# A nanobody against an anti-sigma factor antagonist

Our target is an anti-sigma factor antagonist from Actinomycetota, or possibly one domain of it: MTGPTNDDSVTVDLDGDVIVVHGDIDMAGGPVLEAAMLQQEEQDPDGDRPLVIDLGDVSFIDSSGLRSLLGAGRRARARGSEVVLRRVGSEVARLLDITGTTSQFVIESHRG

And here is the nanobody we start from, numbered straight along its chain: EVQLVESGGGLVQAGGSLRLSCVASGIDLGDSVLAWYRQPPGNERDWVATIFDTKKNYADSVKGRFTVSRDNAKNTLYLQMNSLEPEDTATYYCWDFFEDIWGQGTLVTVSS

Folding the sequences together gives this model.
């Protein structure tokens, strides 16, 4: 992802089945992520695999962004699956901690 | 008018049980992230438990002893507290994360 950063921009790429998010997941970025998650969910309606989201390039998330992720978690559980968060940074981890929502997701370990 | 009202606090002997309630009016608790916090005398407010959808999260200090639940038909959040210890003495608050509103609190005192 090259240099220009828009203050309110987010982009989402696919790496295989993995949703790779770049930018902030806020009022503007949340809907972009939501659309990408719904599209991937349509490709796996029986929940044969987890929904994997890479957050390595995400430095900020607010309550609207968390609402989108939590919604995906609810939908995944309804299909017998999970949402896996990959490369969770300190700011996202802090929001999950203060809201007590960390275990709503599977958090991939960076150690290995 | 939007408010959360806690009840069920009181004086209880160590080893005892209490059930706290948090009734919402003016808002629907259904799809929100709901949490219990507690503030021990002279200390900061500490996270206790969170519920969203079907998943529940607990602080390590209360796991296995406390259970959070909700009844959407009664628009009520509950905290069942078993095997109470003196260190559980605190004012207990309910919190709706997406609405960012708090109840007034209910005092729990656990005597040895």
């Amino acid at each position: 992802m090259t240099g220009p950063t828009n203050d309110d921009s987010v982009t989402v790429d696919l790496d295989g089945d993995v949703i790779v998010v770049h930018g902030d997941i806020d009022m503007a970025g949340g809907p972009v992520l939501e659309a990408a998650m719904l599209q991937q969910e349509e490709q796996d309606p029986d929940g044969d695999r987890p929904l994997v989201i890479d957050l390595g390039d995400v430095s900020f998330i607010d309550s609207s962004g968390l609402r989108s992720l939590l919604g995906a978690g609810r939908r995944a559980r309804a299909r017998g699956s999970e949402v896996v968060l990959r490369r969770v940074g300190s700011e996202v981890a802090r929001l999950l901690d203060i809201t007590g929502t960390t275990s709503q997701f599977v958090i991939e370990s960076h150690r290995g | 008018e939007v408010q959360l009202v806690e009840s069920g606090g009181g004086l209880v002997q160590a080893g005892g049980s209490l059930r706290l309630s948090c009734v919402a009016s003016g808002i629907d608790l259904g799809d929100s992230v709901l949490a219990w916090y507690r503030q021990p005398p002279g200390n900061e407010r500490d996270w206790v438990a969170t519920i969203f959808d079907t998943k529940k999260n607990y602080a390590d200090s209360v796991k296995g002893r406390f259970t959070v639940s909700r009844d959407n038909a009664k628009n009520t959040l509950y905290l069942q507290m078993n095997s109470l210890e003196p260190e559980d003495t605190a004012t207990y608050y309910c919190w709706d994360f997406f609405e960012d509103i708090w109840g007034q609190g209910t005092l729990v005192t656990v005597s040895s």

The site is mostly helical. On the target, one stretch presents S63, L66, R67, L70, R74 and R77, and another runs from L95 to Q104, with G100 in a loop. The nanobody meets it with all three CDRs and some framework.

Every structure and every change in binding we discuss comes from computation, and none from measurement. At each step we make replacements in the best nanobody so far, the parent, and compare the two.

## N57→W

We begin in CDR2 with N57→W, which is predicted to impair binding. In the parent, N57 lies against the target's G100 and hydrogen-bonds to its S103. With tryptophan, no reliable pose emerges. Perhaps a large, rigid ring cannot sit so close to the target's backbone.

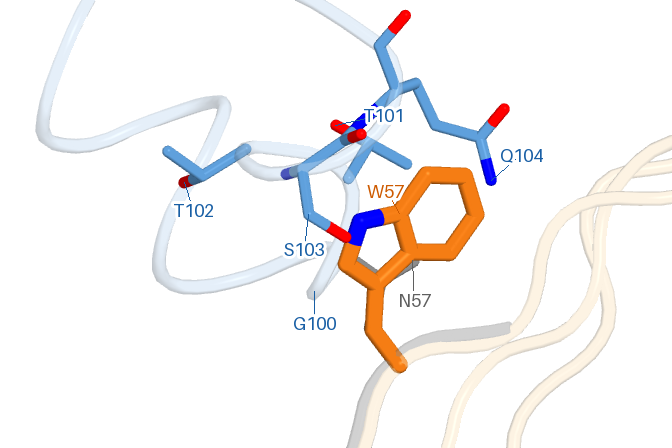
N57→W laid onto the parent's pose, with the old side chain gray, the new one orange and target residues G100 to Q104 blue. Each close-up shows one of several predicted models, with close polar atoms joined by dashes; the text counts only contacts that most of the models share.

## V33→Y and F52→S

Next, V33→Y with F52→S gives a poorer predicted binder. V33, in CDR1, touches the target's T101, while F52, in CDR2, rests on its L70, R74 and Q104. The variant's placement is uncertain. Either crowding at 33 or the loss of a broad ring at 52 could be responsible.

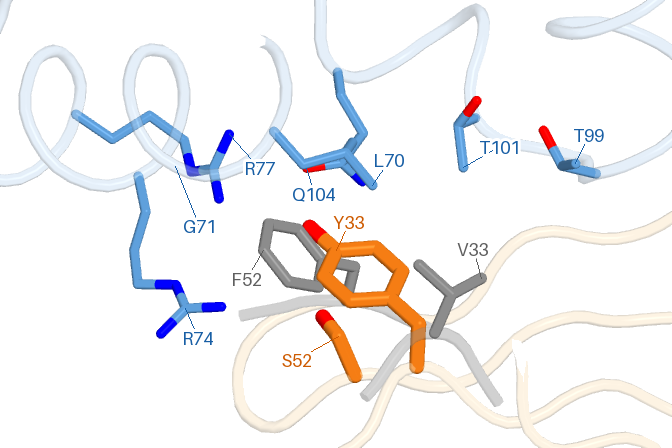
V33→Y and F52→S, with target residues including L70, R74, T101 and Q104.

## F98→Y

Moving to CDR3, F98→Y leaves predicted affinity about the same. The phenylalanine touches the target's S63, R67 and L70, whereas tyrosine keeps only R67. The added hydroxyl finds no steady partner, and we stay with the parent.

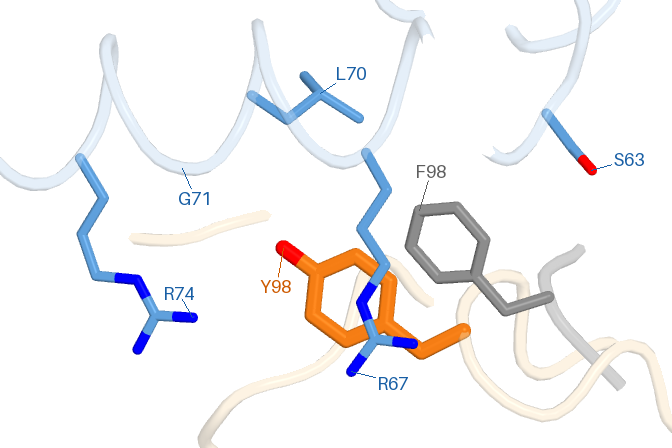
F98→Y, with target residues including S63, R67 and L70.

## V33→L and F98→L

With V33→L and F98→L, predicted binding is again essentially unchanged. The longer L33 keeps the target's T101 and reaches L70. Meanwhile the binder's L98 gives up S63 and L70 but stays against R67, hydrogen-bonding to it through the backbone. One leucine may cover what the other leaves open. Neither is kept.

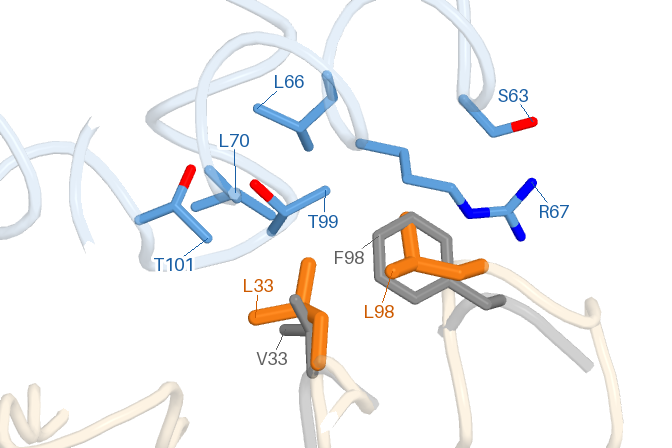
V33→L and F98→L, with target residues including R67, L70 and T101.

## F52→D

F52→D is expected to make a weaker binder. You might think an acid would suit the target's R74, but the complex no longer settles convincingly. The ring also covers the target's L70 and Q104, so this spot probably calls for a wide nonpolar surface, which aspartate lacks.

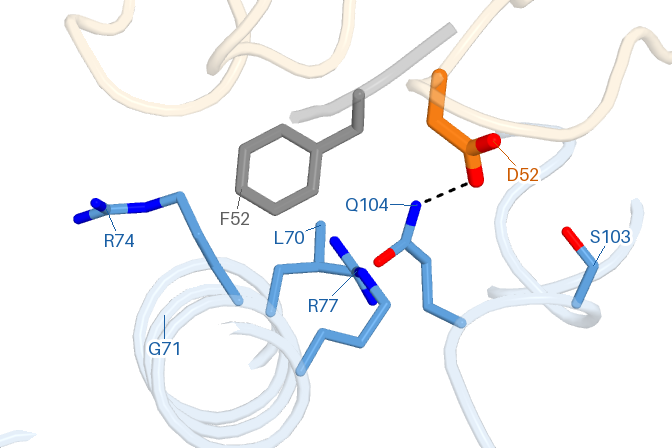
F52→D, with target residues including L70, R74 and Q104.

## T50→R and N57→T

For T50→R with N57→T, predicted affinity is lower. In the parent, both CDR2 residues lie against the target's G100, with T50 hydrogen-bonding to the backbone of T99, and N57 to S103. The variant has no dependable pose. Arginine may be too long for this close approach, though threonine could share the blame.

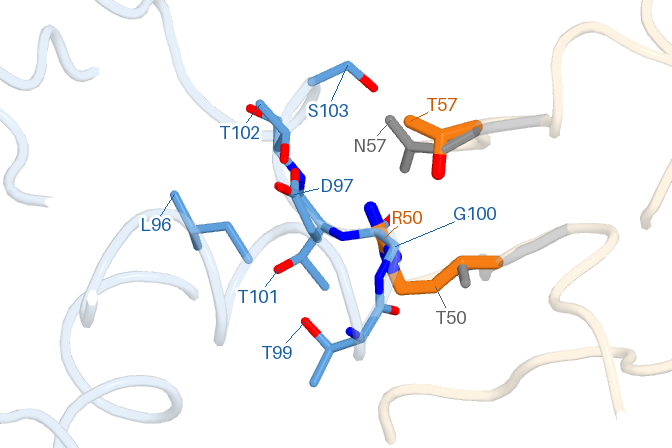
T50→R and N57→T laid onto the parent's pose, with target residues including T99, G100 and S103.

## D53→E and N57→L

The pair D53→E and N57→L is predicted to impair binding. D53, in CDR2, forms salt bridges with the target's R74 and R77. Glutamate moves that charge outward, and leucine cannot make the side-chain hydrogen bond to the target's S103. With the arrangement now in doubt, we cannot separate these effects.

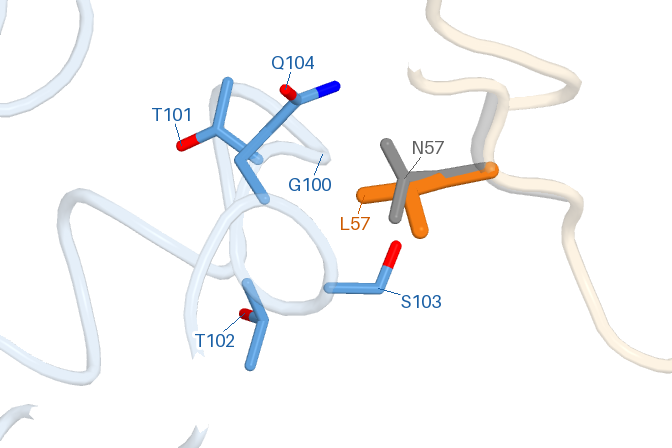
N57→L laid onto the parent's pose, beside target residues G100 to Q104.

## D53→Y and F98→M

D53→Y together with F98→M yields a poorer predicted binder. Tyrosine removes the charge paired with the target's R74 and R77, and methionine puts a flexible chain where a ring met its S63, R67 and L70. The lost salt bridges are a plausible cause, but there is no trustworthy pose to check.

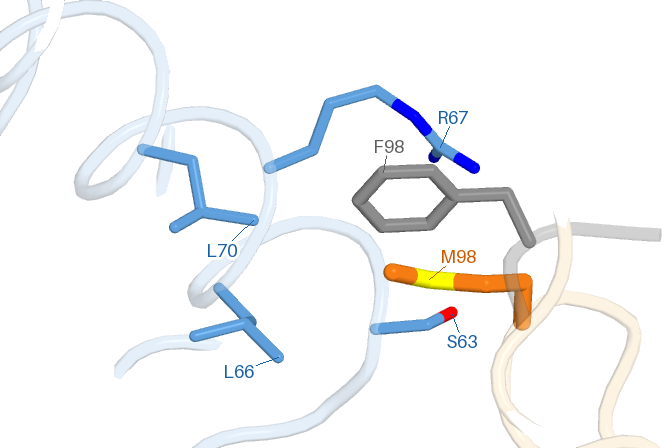
F98→M, with target residues S63, L66, R67 and L70.

## F98→I

On its own, F98→I lowers predicted affinity. The ring's contacts with the target's S63, R67 and L70 give way to an ill-defined complex. Recall that tyrosine was tolerated here, as was leucine alongside V33→L. Isoleucine branches right beside the backbone, which might disturb the shape of CDR3.

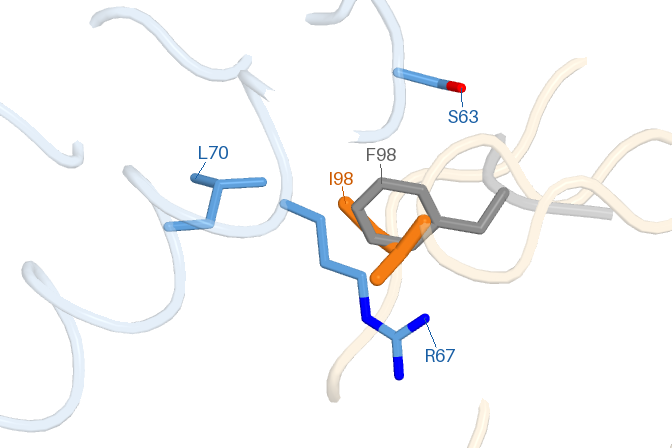
F98→I, with target residues S63, R67 and L70.

## F97→W

One position along CDR3, F97→W is expected to give a weaker binder. F97 nestles among the target's S63, L66 and T99, and the tryptophan variant cannot be placed with confidence. The likely reading is that this space suits one ring and has little room for two.

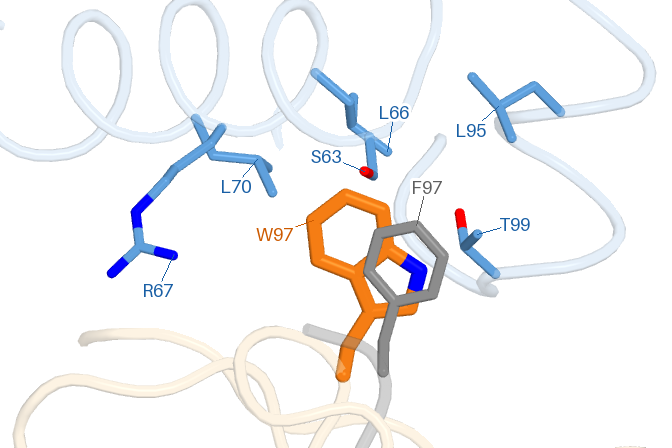
F97→W, with target residues including S63, L66, L95 and T99.

## F52→W and D53→E

F52→W with D53→E makes no real difference to predicted binding. Tryptophan keeps the contacts with the target's L70, R74 and Q104, supporting the idea that position 52 needs a ring. E53 bridges to R74 but not R77, and the binder's N57 loses touch with the target's G100. The larger ring might offset those losses. The parent stays.

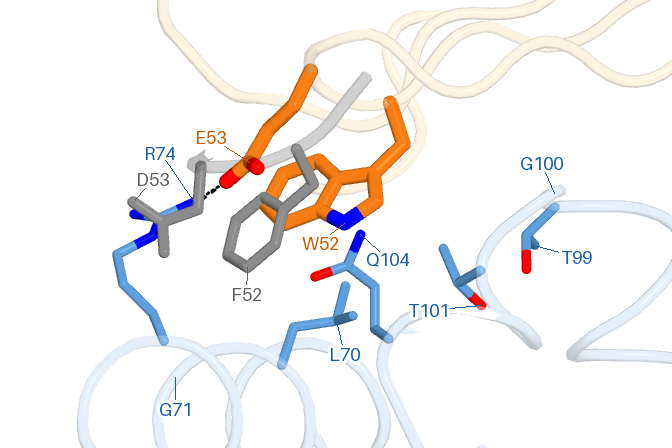
F52→W and D53→E, with target residues including L70, R74 and Q104.

## E99→N

E99→N, in CDR3, produces a better predicted binder. Neither side chain touches the target consistently, so the contacts do not explain the gain. Removing the charge might affect the loop itself, but that is conjecture. This variant becomes the parent.

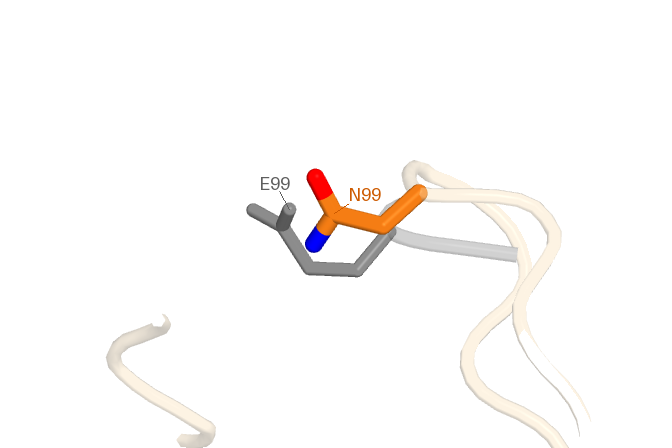
E99→N, with no target residue close enough to be drawn.

## A35→V and K55→I

With A35→V and K55→I, predicted affinity is much higher. In the parent, K55 in CDR2 hydrogen-bonds to the backbone of the target's S103 and touches Q104, but holds its positive charge near R77. Isoleucine lies against R77 and Q104 without that repulsion. In CDR1, V35 just grazes the target's T99, where alanine made no steady contact.

Trading a like charge for nonpolar contact is an attractive explanation, although neither replacement is tested alone. We carry both forward.

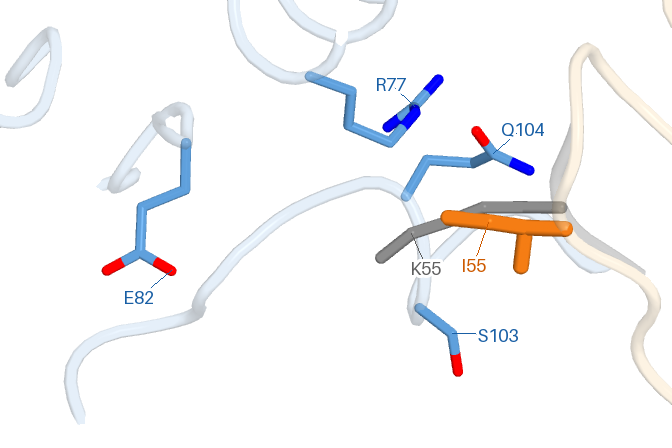
K55→I, with target residues R77, E82, S103 and Q104.

## D53→H and N57→L

D53→H with N57→L is predicted to impair binding severely. The parent uses these side chains for salt bridges to the target's R74 and R77 and a hydrogen bond to its S103. A largely neutral histidine and a nonpolar leucine probably forfeit all of this, and no credible pose remains.

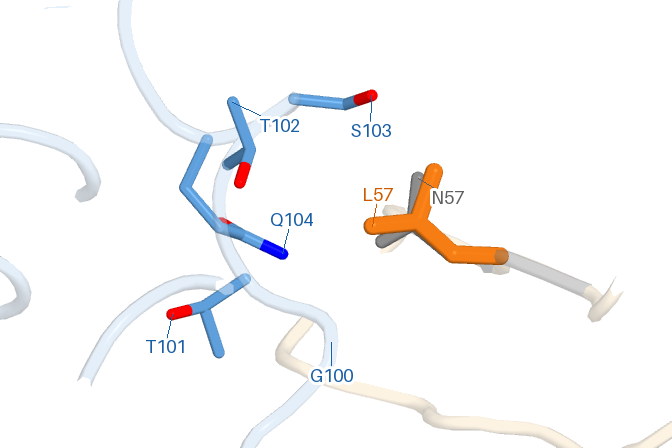
N57→L laid onto the parent's pose, next to target residues G100 to Q104.

## T54→D and K56→T

Still in CDR2, T54→D with K56→T is expected to be a stronger binder. Direct contact hardly changes: position 54 loses a faint touch on the target's R77, and position 56 gains one on S103. The binder's N57 shifts its hydrogen bond from S103 to the backbone of G100.

Both replacements make the loop more negative, which may suit the target's nearby arginines. The pair joins the parent.

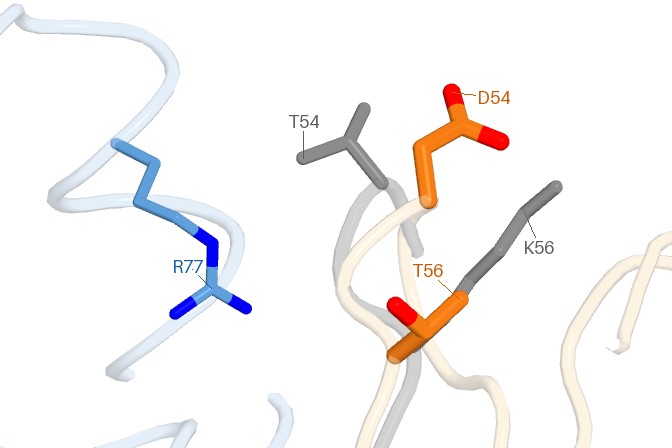
T54→D and K56→T, with the target's R77.

## D31→N and N57→R

Predicted affinity falls with D31→N and N57→R. In CDR1, the salt bridge from D31 to the target's R74 becomes a neutral hydrogen bond. R57 still touches the target's S103 but lacks the bond to G100, and the binder's F52 loses contact with R74. Both replacements also make the binder more positive, probably unhelpful at this site.

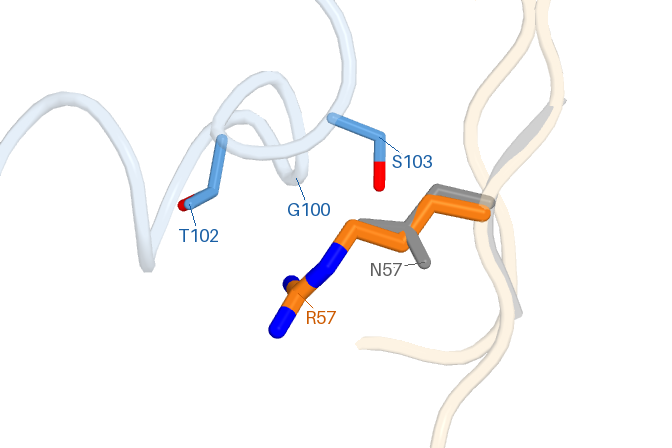
N57→R, with target residues G100, T102 and S103.

## D53→E

D53→E by itself gives a poorer predicted binder. Glutamate keeps the salt bridge to the target's R74 but loses R77, as it did alongside W52. The binder's D31 and F52 also let go of R74, and F52 loses a backbone hydrogen bond to the target's Q104.

New contacts, from the binder's N57 to the target's S103 and from W95 to the target's I98, apparently do not compensate. Aspartate's shorter reach seems better suited to holding both arginines.

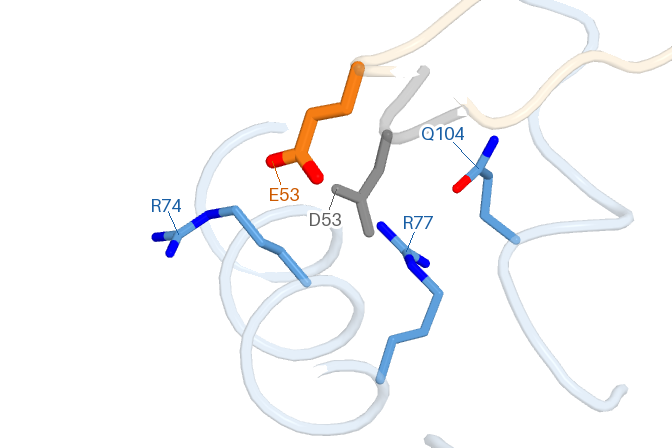
D53→E, with target residues R74, R77 and Q104.

## What this target wants

The best design carries A35→V, T54→D, K55→I, K56→T and E99→N. It has a confidently modelled interface and is a far better predicted binder than the start.

Here is its sequence: EVQLVESGGGLVQAGGSLRLSCVASGIDLGDSVLVWYRQPPGNERDWVATIFDDITNYADSVKGRFTVSRDNAKNTLYLQMNSLEPEDTATYYCWDFFNDIWGQGTLVTVSS

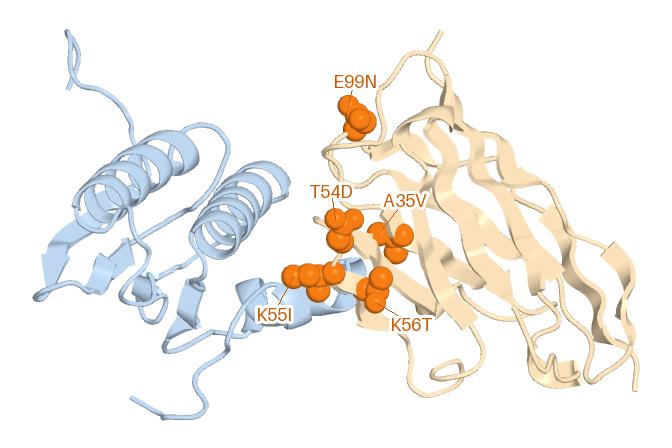
The whole final complex, with the target pale blue, the binder pale orange and the side chains that differ from the start as orange spheres.

So what do the predictions favor? First, acids facing the target's R74 and R77: the binder's D31 pairs with R74, and D53 with both. Around them, they favor a less positive CDR2, with nonpolar I55 against R77 and Q104, plus D54 and T56. V35 and N99 also belong to the favored design, though their roles are unclear.

Second, they favor rings over the helices. Binder position 52 takes phenylalanine, or possibly tryptophan, across the target's L70, R74 and Q104. F97 fits among its S63, L66, L95 and T99, and F98, which allows some variation, covers R67 and L70.

Third, they favor compact polar residues beside the target's T99 and G100, where the binder's T50 and N57 hydrogen-bond to the backbone. Framework residues Y37 and W47, never varied here, meet the same stretch.

Finally, the predictions argue against aspartate at binder position 52, tryptophan at 57 or 97, and isoleucine at 98. They also discourage lengthening or neutralizing D53 and, on evidence from paired replacements only, putting positive charge near the target's arginines.